# Mutating a nanobody against a DUF4399 domain-containing protein

The target is a DUF4399 domain-containing protein from the Terrabacteria group.

Target sequence: MVTIVEPTPNEVVTGSSVHVVLTLQNAKIVAQTTTNIRPDEGHIHLYVDNVLYSMNYQLEQDLPVHPGTYVLKAEFVAADHAPFSPRVLSPEVVFVVH

Starting nanobody, numbered sequentially along the chain: QVQLQESGGGLVQAGSSLRLACAATGSTDSIVLRGWYRQAPGKQRGMVAIITKLGQIVYADSVKGRFTISRDNAKNTVYLQMNSLKPEDTATYYCHAEAFLDRGGRKELSDYWGQGTQVTVSS

This is the structural model for those sequences.
Amino acid sequence: MVTIVEPTPNEVVTGSSVHVVLTLQNAKIVAQTTTNIRPDEGHIHLYVDNVLYSMNYQLEQDLPVHPGTYVLKAEFVAADHAPFSPRVLSPEVVFVVH
Amino acid sequence: QVQLQESGGGLVQAGSSLRLACAATGSTDSIVLRGWYRQAPGKQRGMVAIITKLGQIVYADSVKGRFTISRDNAKNTVYLQMNSLKPEDTATYYCHAEAFLDRGGRKELSDYWGQGTQVTVSS
Repeated sequence: MVTIVEPTPNEVVTGSSVHVVLTLQNAKIVAQTTTNIRPDEGHIHLYVDNVLYSMNYQLEQDLPVHPGTYVLKAEFVAADHAPFSPRVLSPEVVFVVH
Repeated sequence: QVQLQESGGGLVQAGSSLRLACAATGSTDSIVLRGWYRQAPGKQRGMVAIITKLGQIVYADSVKGRFTISRDNAKNTVYLQMNSLKPEDTATYYCHAEAFLDRGGRKELSDYWGQGTQVTVSS
């Protein structure tokens, strides 16, 4: 299970960057692209406003921002970048930048 | 909905090149990721190359330096240029796309796959 813990839902942020923090349960990050697929090994795809923003091998990253409303989703994907079946998606988080 | 159609597979000798194409139709503006996967008999399907909407590219280690993924956004088409082909590259090659589709006011992420095109590399 993957969850976005920062930003929190409907948080109002200021500045040009937001720190994104995820939690991952019953799985671990592996930094290697491999065809030896294990159901508990993979990495993170971060979606910002329904655009795949990053493919990340860490649970934290900084997202550059401008004033406006943002929608985040995170996905835990297999080590070959394919989605699991069913997909392992976080709840959506909306936040606002002033 | 997104529909994907592969073309360009065939039988070639080792050391040859092939270019695969994957045309997308339907809700193509909602596509966030395109890619190529392959499956050889008795093996699991594995990623070959992917390209994101923002232009980020990843290759499997076994194809780096030999294969190149590219796109033509005007034609909604993604290509796989396969150079220096080896018998180990023999597989069915599948085009893949991920897209957000509107479902009752929410955007849902879905997969789409082509039917596959056979690439056979003889020694």

All structures and binding effects described here are computed, and only experiments could confirm them.

## I50V and R106K

The first variant shortens the binder's I50, a CDR2 residue that rests against target H81, and replaces R106 in CDR3, which only grazes target E92. The pair is predicted to destabilize the complex severely, so the starting sequence remains the working design. No reliable binding pose emerges. Since R106K keeps its charge at a marginal contact, the loss of a methyl group beside target H81 is the likelier cause, although the mutations are not tested separately.

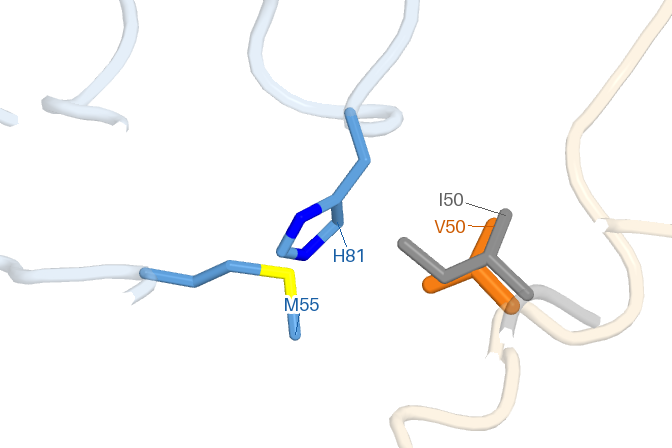
I50V near target M55 and H81, with the old side chain in gray, the new one in orange and target residues in blue. Only one of the repeated predictions is pictured each time, with dashes for its possible hydrogen bonds; a bond that most other predictions lack is treated as absent in the text.

## L33R, L54V and K107E

In the binder, L33 of CDR1 contacts target L52, L54 of CDR2 lies against target V51 and Y53, and K107 of CDR3 meets target N50. Mutating all three gives much lower predicted affinity, and the variant is dropped. Its placement on the target is uncertain. A charge beside a hydrophobic strand, a shorter side chain on that strand and a charge reversal could each contribute.

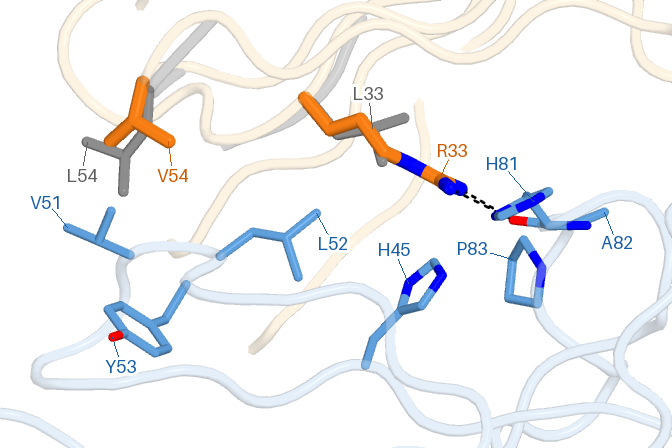
L33R and L54V with nearby target residues, including V51, L52 and Y53.

## F100H and L109D

Both mutations put polar groups into CDR3, where F100 contacts target Y47, N50 and K73, and L109 contacts target Y47 and R87. They are predicted to be very harmful and are not kept. The nanobody no longer has a well-defined pose, plausibly because histidine and aspartate cannot supply the nonpolar surface that covered the ring of target Y47.

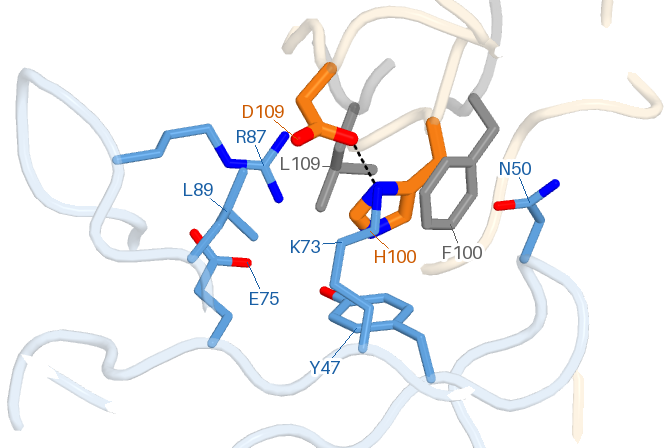
F100H and L109D among target Y47, N50, K73, E75, R87 and L89.

## V58T and L109I

V58 in CDR2, which touches target M55 and H81, becomes the similarly sized threonine, while L109, against target Y47 and R87, becomes its isomer. This combination is predicted to weaken binding greatly, leaving the working design unchanged. The new contacts cannot be modelled with confidence. Either a hydroxyl in a largely nonpolar contact or a shifted branch point might spoil the fit.

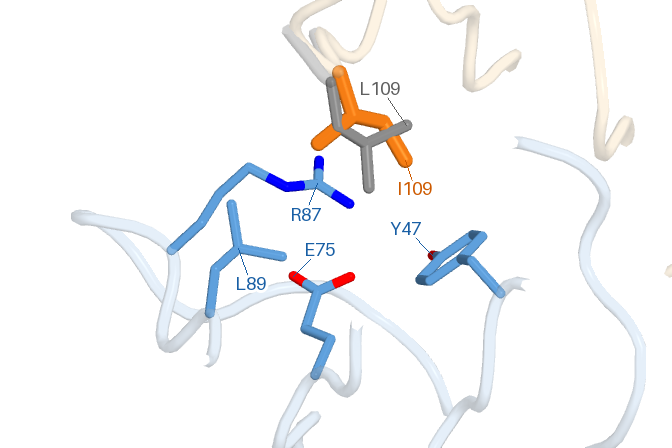
L109I beside target Y47, E75, R87 and L89.

## R34M, R103V and S110F

Neither R34 in CDR1 nor R103 in CDR3 makes a persistent contact with the target, and S110 in CDR3 only brushes target R87. Their hydrophobic replacements are predicted to stabilize the complex, and all three enter the working design.

The new side chains engage the target no more than the old ones did. Elsewhere, however, the binder's framework Y37 gains a hydrogen bond to the backbone of target D80, and its D111 settles against target P83. The benefit may therefore be indirect, perhaps through loop conformation, and cannot be assigned to any one mutation.

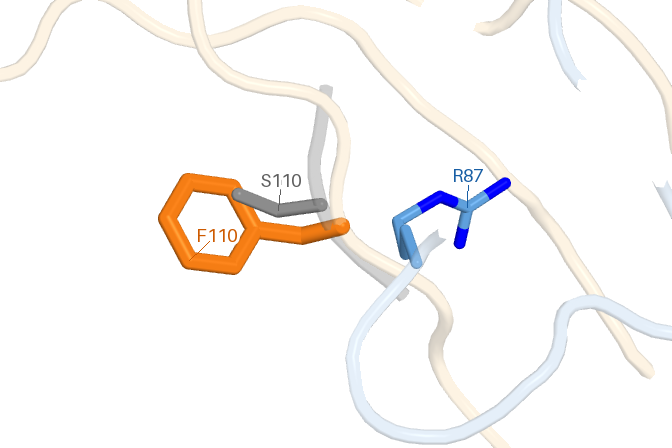
S110F next to target R87.

## F110G

This mutation removes the side chain of the binder's new F110, which makes only glancing contact with target R87. Predicted affinity is lower, so phenylalanine stays. Glycine still skims the same arginine, but the recently gained contacts with target D80 and P83 disappear, as does that between binder L33 and target L52. A flexible glycine may leave CDR3 less able to hold the surrounding interface in place.

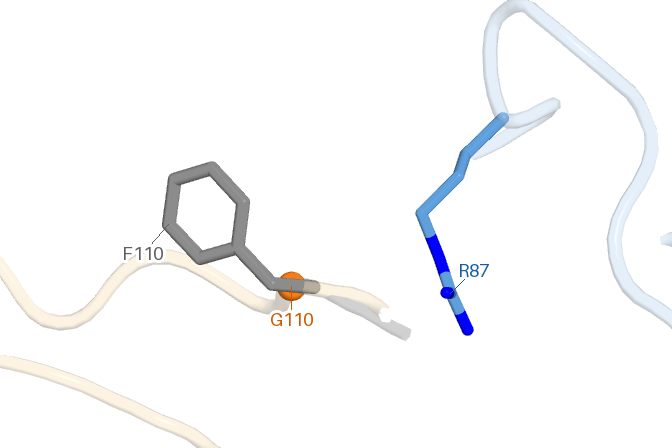
F110G next to target R87.

## L33N, E98L and F110S

The binder's L33 rests on target L52, and its F110 grazes target R87. E98 in CDR3 forms a salt bridge with that arginine and touches target P83, while lying near the like charge of target E75. Replacing the three is predicted to destabilize the complex greatly, and none is retained. No dependable pose is found. Any relief of charge repulsion is presumably outweighed by losing the salt bridge, the leucine contact or the phenylalanine.

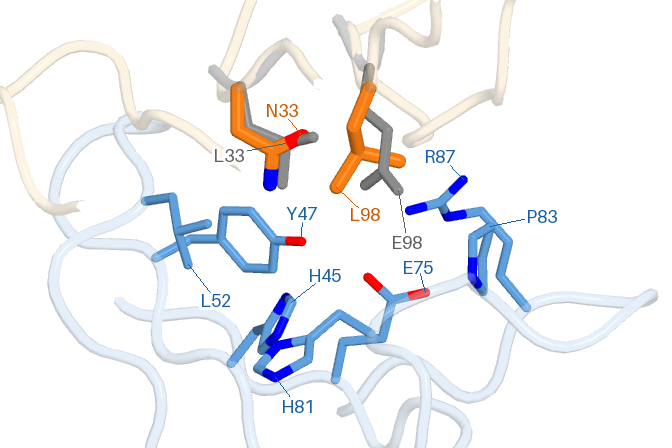
E98L and L33N, laid onto the earlier design's pose, with target residues including L52, E75, P83 and R87.

## T52S, K107P and L109I

T52 in CDR2 contacts target L52 and M55. In CDR3, K107 touches target N50 and hydrogen-bonds through its backbone to target K73, while L109 lies against target Y47, R87 and L89. Together the mutations are predicted to be harmless but bring no clear gain, so they are not adopted.

P107 and I109 preserve their predecessors' contacts, whereas S52 hardly reaches its partners and binder V58 loses target M55. The lysine charge at 107 thus seems dispensable. The tolerance of L109I also casts suspicion on V58T in the earlier pairing, although the sequence background differs.

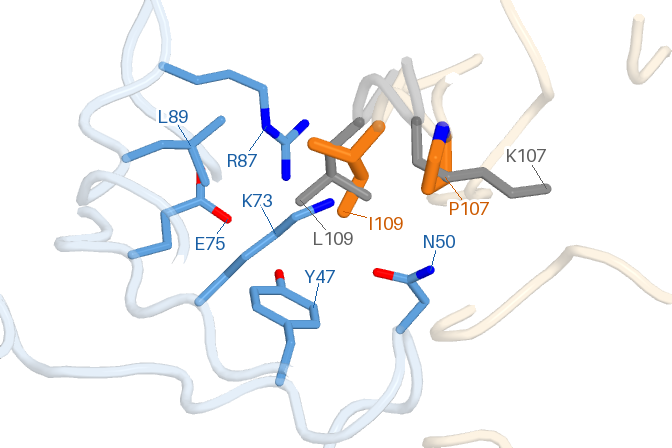
L109I and K107P with target Y47, N50, K73, E75, R87 and L89.

## L54I and D111S

The binder's L54 covers target V51 and Y53, and D111 in CDR3 touches target P83 and forms a salt bridge with target R87. The two mutations are predicted to strengthen binding and are carried forward.

I54 keeps only target Y53, and S111 makes a hydrogen bond to target R87 in place of the salt bridge. Target Q32 gains a contact with the binder's framework M47 and a hydrogen bond with the backbone of binder Y59. These distant changes suggest a small shift in how the nanobody sits, though this variant alone cannot say which mutation is responsible.

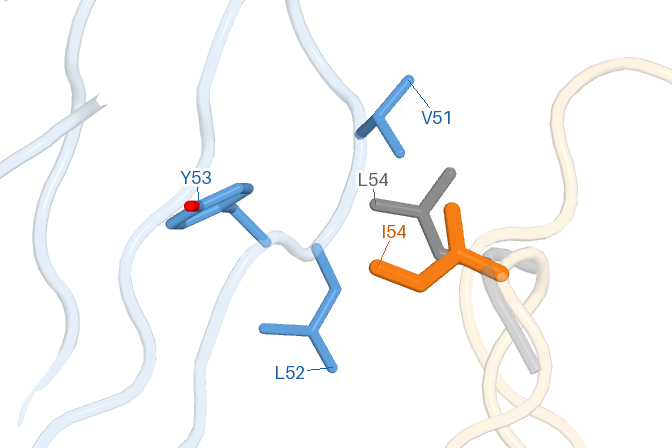
L54I against target V51, L52 and Y53.

## I54V, F100D and S111N

These mutations alter the binder's I54 on target Y53, its F100 on target Y47, N50 and K73, and its S111, hydrogen-bonded to target R87. Predicted affinity is far lower, and the working design stands. With the pose unresolved, the cause can only be inferred. Exchanging a well-packed aromatic ring for a small carboxylate is the most drastic change, but the other two may add to it.

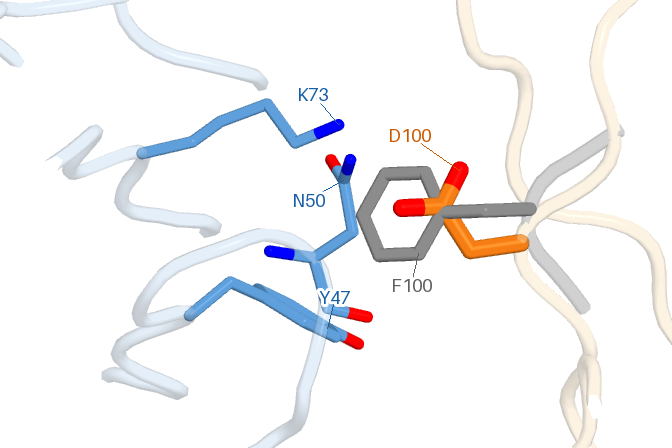
F100D facing target Y47, N50 and K73.

## V58N, F100S and K107S

Here the binder's V58, which contacts target M55 and H81, becomes asparagine. Serines replace F100, on target Y47, N50 and K73, and K107, which also engages the latter two. The variant is predicted to weaken binding sharply and is discarded. It yields no trustworthy pose, in keeping with a need for nonpolar side chains at 58, at 100 or at both.

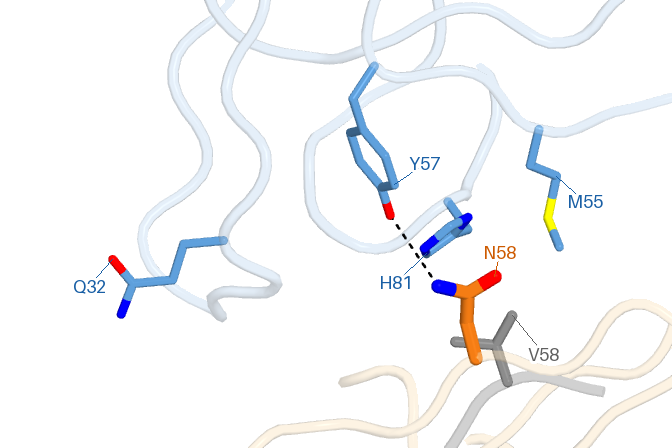
V58N among target Q32, M55, Y57 and H81.

## S111D

The binder's S111, hydrogen-bonded to target R87, reverts to the original aspartate. This single mutation is predicted to be very harmful, so serine is kept.

Aspartate recovers the salt bridge and the contact with target P83, but binder M47 and Y59 let go of target Q32, and binder Q56 loses target M55. This points to D111S as the source of the earlier gain. Because binder E98 already pairs with target R87, a second carboxylate may cost more in desolvation and repulsion than it returns.

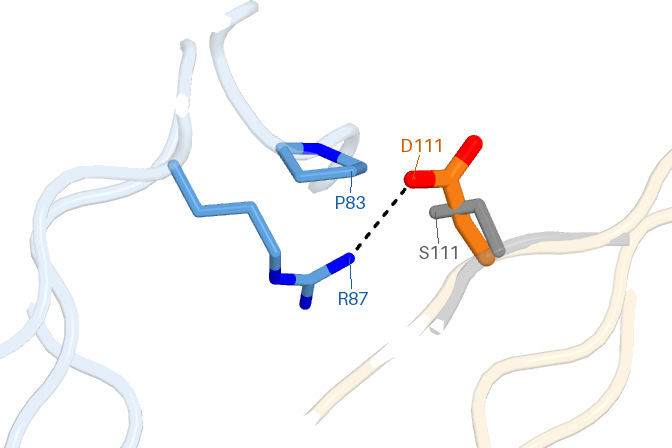
S111D with target P83 and R87.

## E98D

The binder's E98, which pairs with target R87, touches target P83 and lies near target E75, is shortened by one methylene group. The mutation is predicted to weaken binding and is not kept.

D98 retains the salt bridge and escapes the nearby negative charge, but no longer reaches target P83. Binder V32 and L109 gain contacts with target Y47 and L89, respectively, while the links to target Q32 vanish. Glutamate's length may let the salt bridge form without displacing the rest of the nanobody.

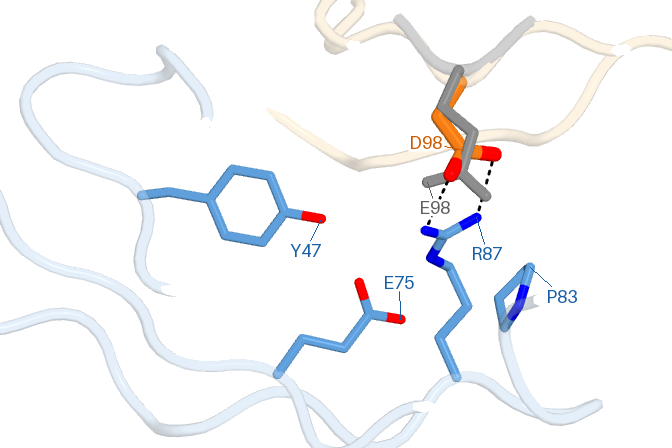
E98D amid target Y47, E75, P83 and R87.

## L109F and F110I

This variant moves an aromatic ring one step along CDR3, enlarging L109, which lies on target Y47 and R87, and shrinking F110, at the fringe of that arginine. It is predicted to destabilize the complex severely and is set aside. No convincing bound arrangement remains. Phenylalanine may be too bulky at 109, though losing the ring at 110 could matter as well.

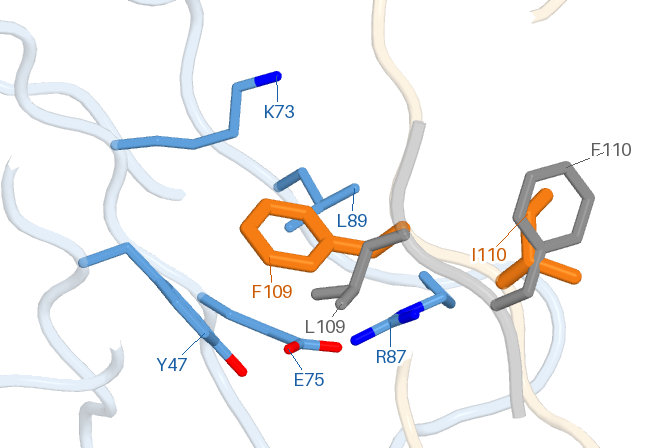
L109F and F110I near target Y47, K73, E75, R87 and L89.

## I54M

The binder's I54, in contact with target Y53, becomes the longer, unbranched methionine. Predicted affinity is essentially unchanged, and isoleucine stays in the working design. M54 reaches target V51 as well as Y53, but binder M47 parts from target Q32, so the gain and loss may offset each other.

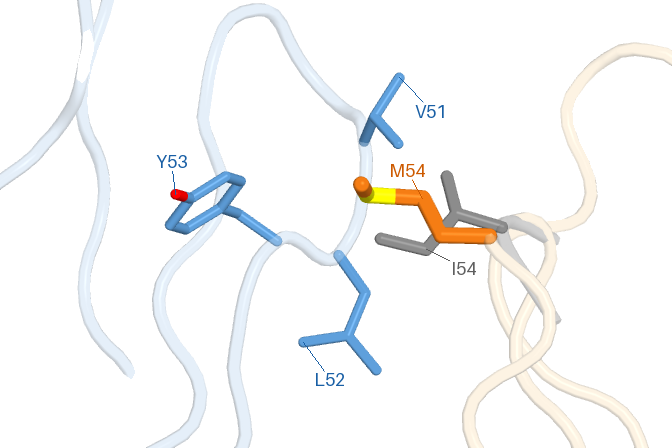
I54M against target V51, L52 and Y53.

## I54L

The same I54, resting on target Y53, now returns to the starting leucine. This mutation is predicted to be helpful and joins the working design.

L54 contacts both target V51 and Y53 with no loss elsewhere. Methionine reaches the same residues without benefit, so leucine's shape or lower flexibility probably matters. The result also suggests that L54I was a handicap masked by the accompanying D111S.

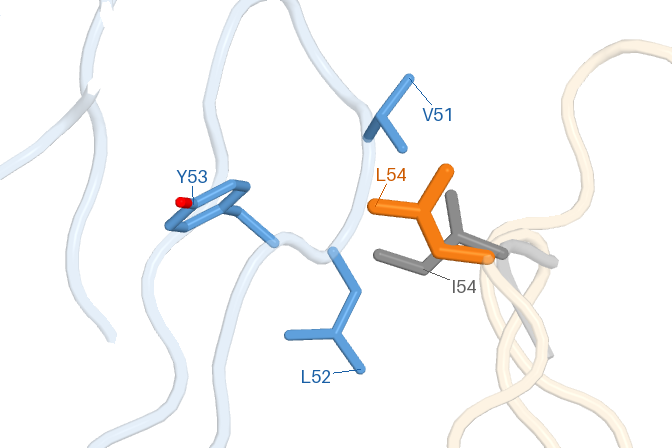
I54L against target V51, L52 and Y53.

## Y59Q, E98D and F100Y

Y59 in CDR2 hydrogen-bonds through its backbone to target Q32. In CDR3, E98 engages target P83 and R87, and F100 sits against target Y47, N50 and K73. With all three mutated, predicted affinity is much lower, and the working design is retained. The pose is too uncertain to reveal new contacts. E98D was unfavorable by itself, and the added hydroxyl at 100 or the lost ring at 59 may compound its effect.

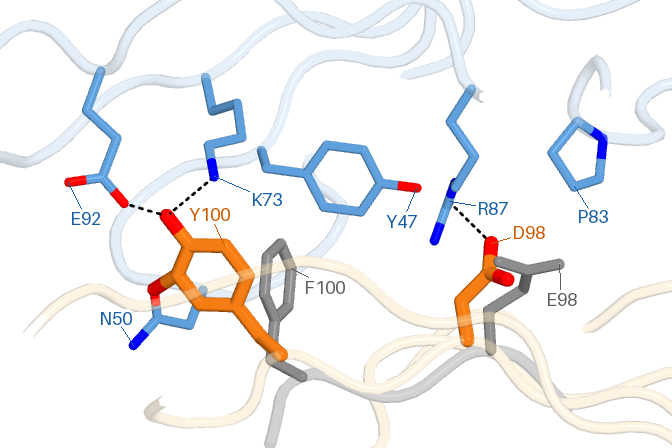
F100Y and E98D with target residues including Y47, N50, K73, P83 and R87.

## The final design and what the target favors

The best design carries R34M, R103V, S110F and D111S, and its predicted affinity is far higher than that of the starting nanobody. Its interface is modelled with confidence.

Final sequence: QVQLQESGGGLVQAGSSLRLACAATGSTDSIVLMGWYRQAPGKQRGMVAIITKLGQIVYADSVKGRFTISRDNAKNTVYLQMNSLKPEDTATYYCHAEAFLDVGGRKELFSYWGQGTQVTVSS

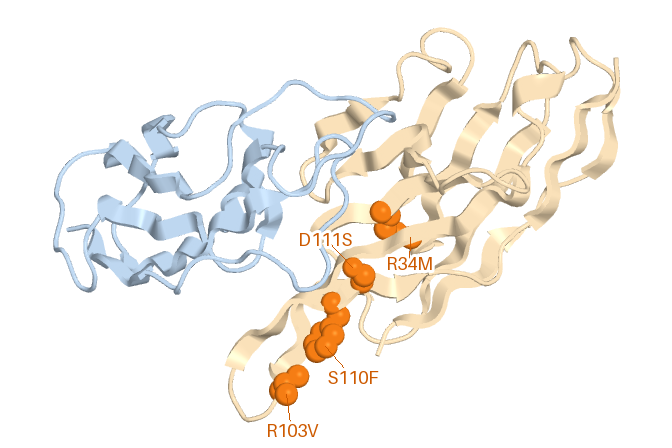
The whole final complex, with the target in pale blue, the binder in pale orange and side chains that differ from the start as orange spheres.

The predictions favor close, largely nonpolar packing along the target strand from V51 to M55, supplied by the binder's V32, L33, T52, L54 and V58, with leucine preferred at 54. Binder I50 and V58 cover target H81, while F100 and L109 cover target Y47, where phenylalanine at 100 and a medium-sized aliphatic residue at 109 appear safest. Hydrogen bonds involving backbone atoms link binder Y37, Q56, Y59 and K107 to target D80, Y53, Q32 and K73, respectively.

Around target R87, the favored arrangement is glutamate at 98 for the salt bridge, neutral serine at 111 and phenylalanine at 110. M34 and V103 are worth retaining as part of a favorable set, though their individual roles are unknown. Single mutations argue against aspartate at 98 or 111 and glycine at 110. Less directly, because the evidence comes from combined mutations, the predictions discourage polar or charged residues at 33, 58, 100 and 109, valine at 50 or 54, and an aromatic ring at 109.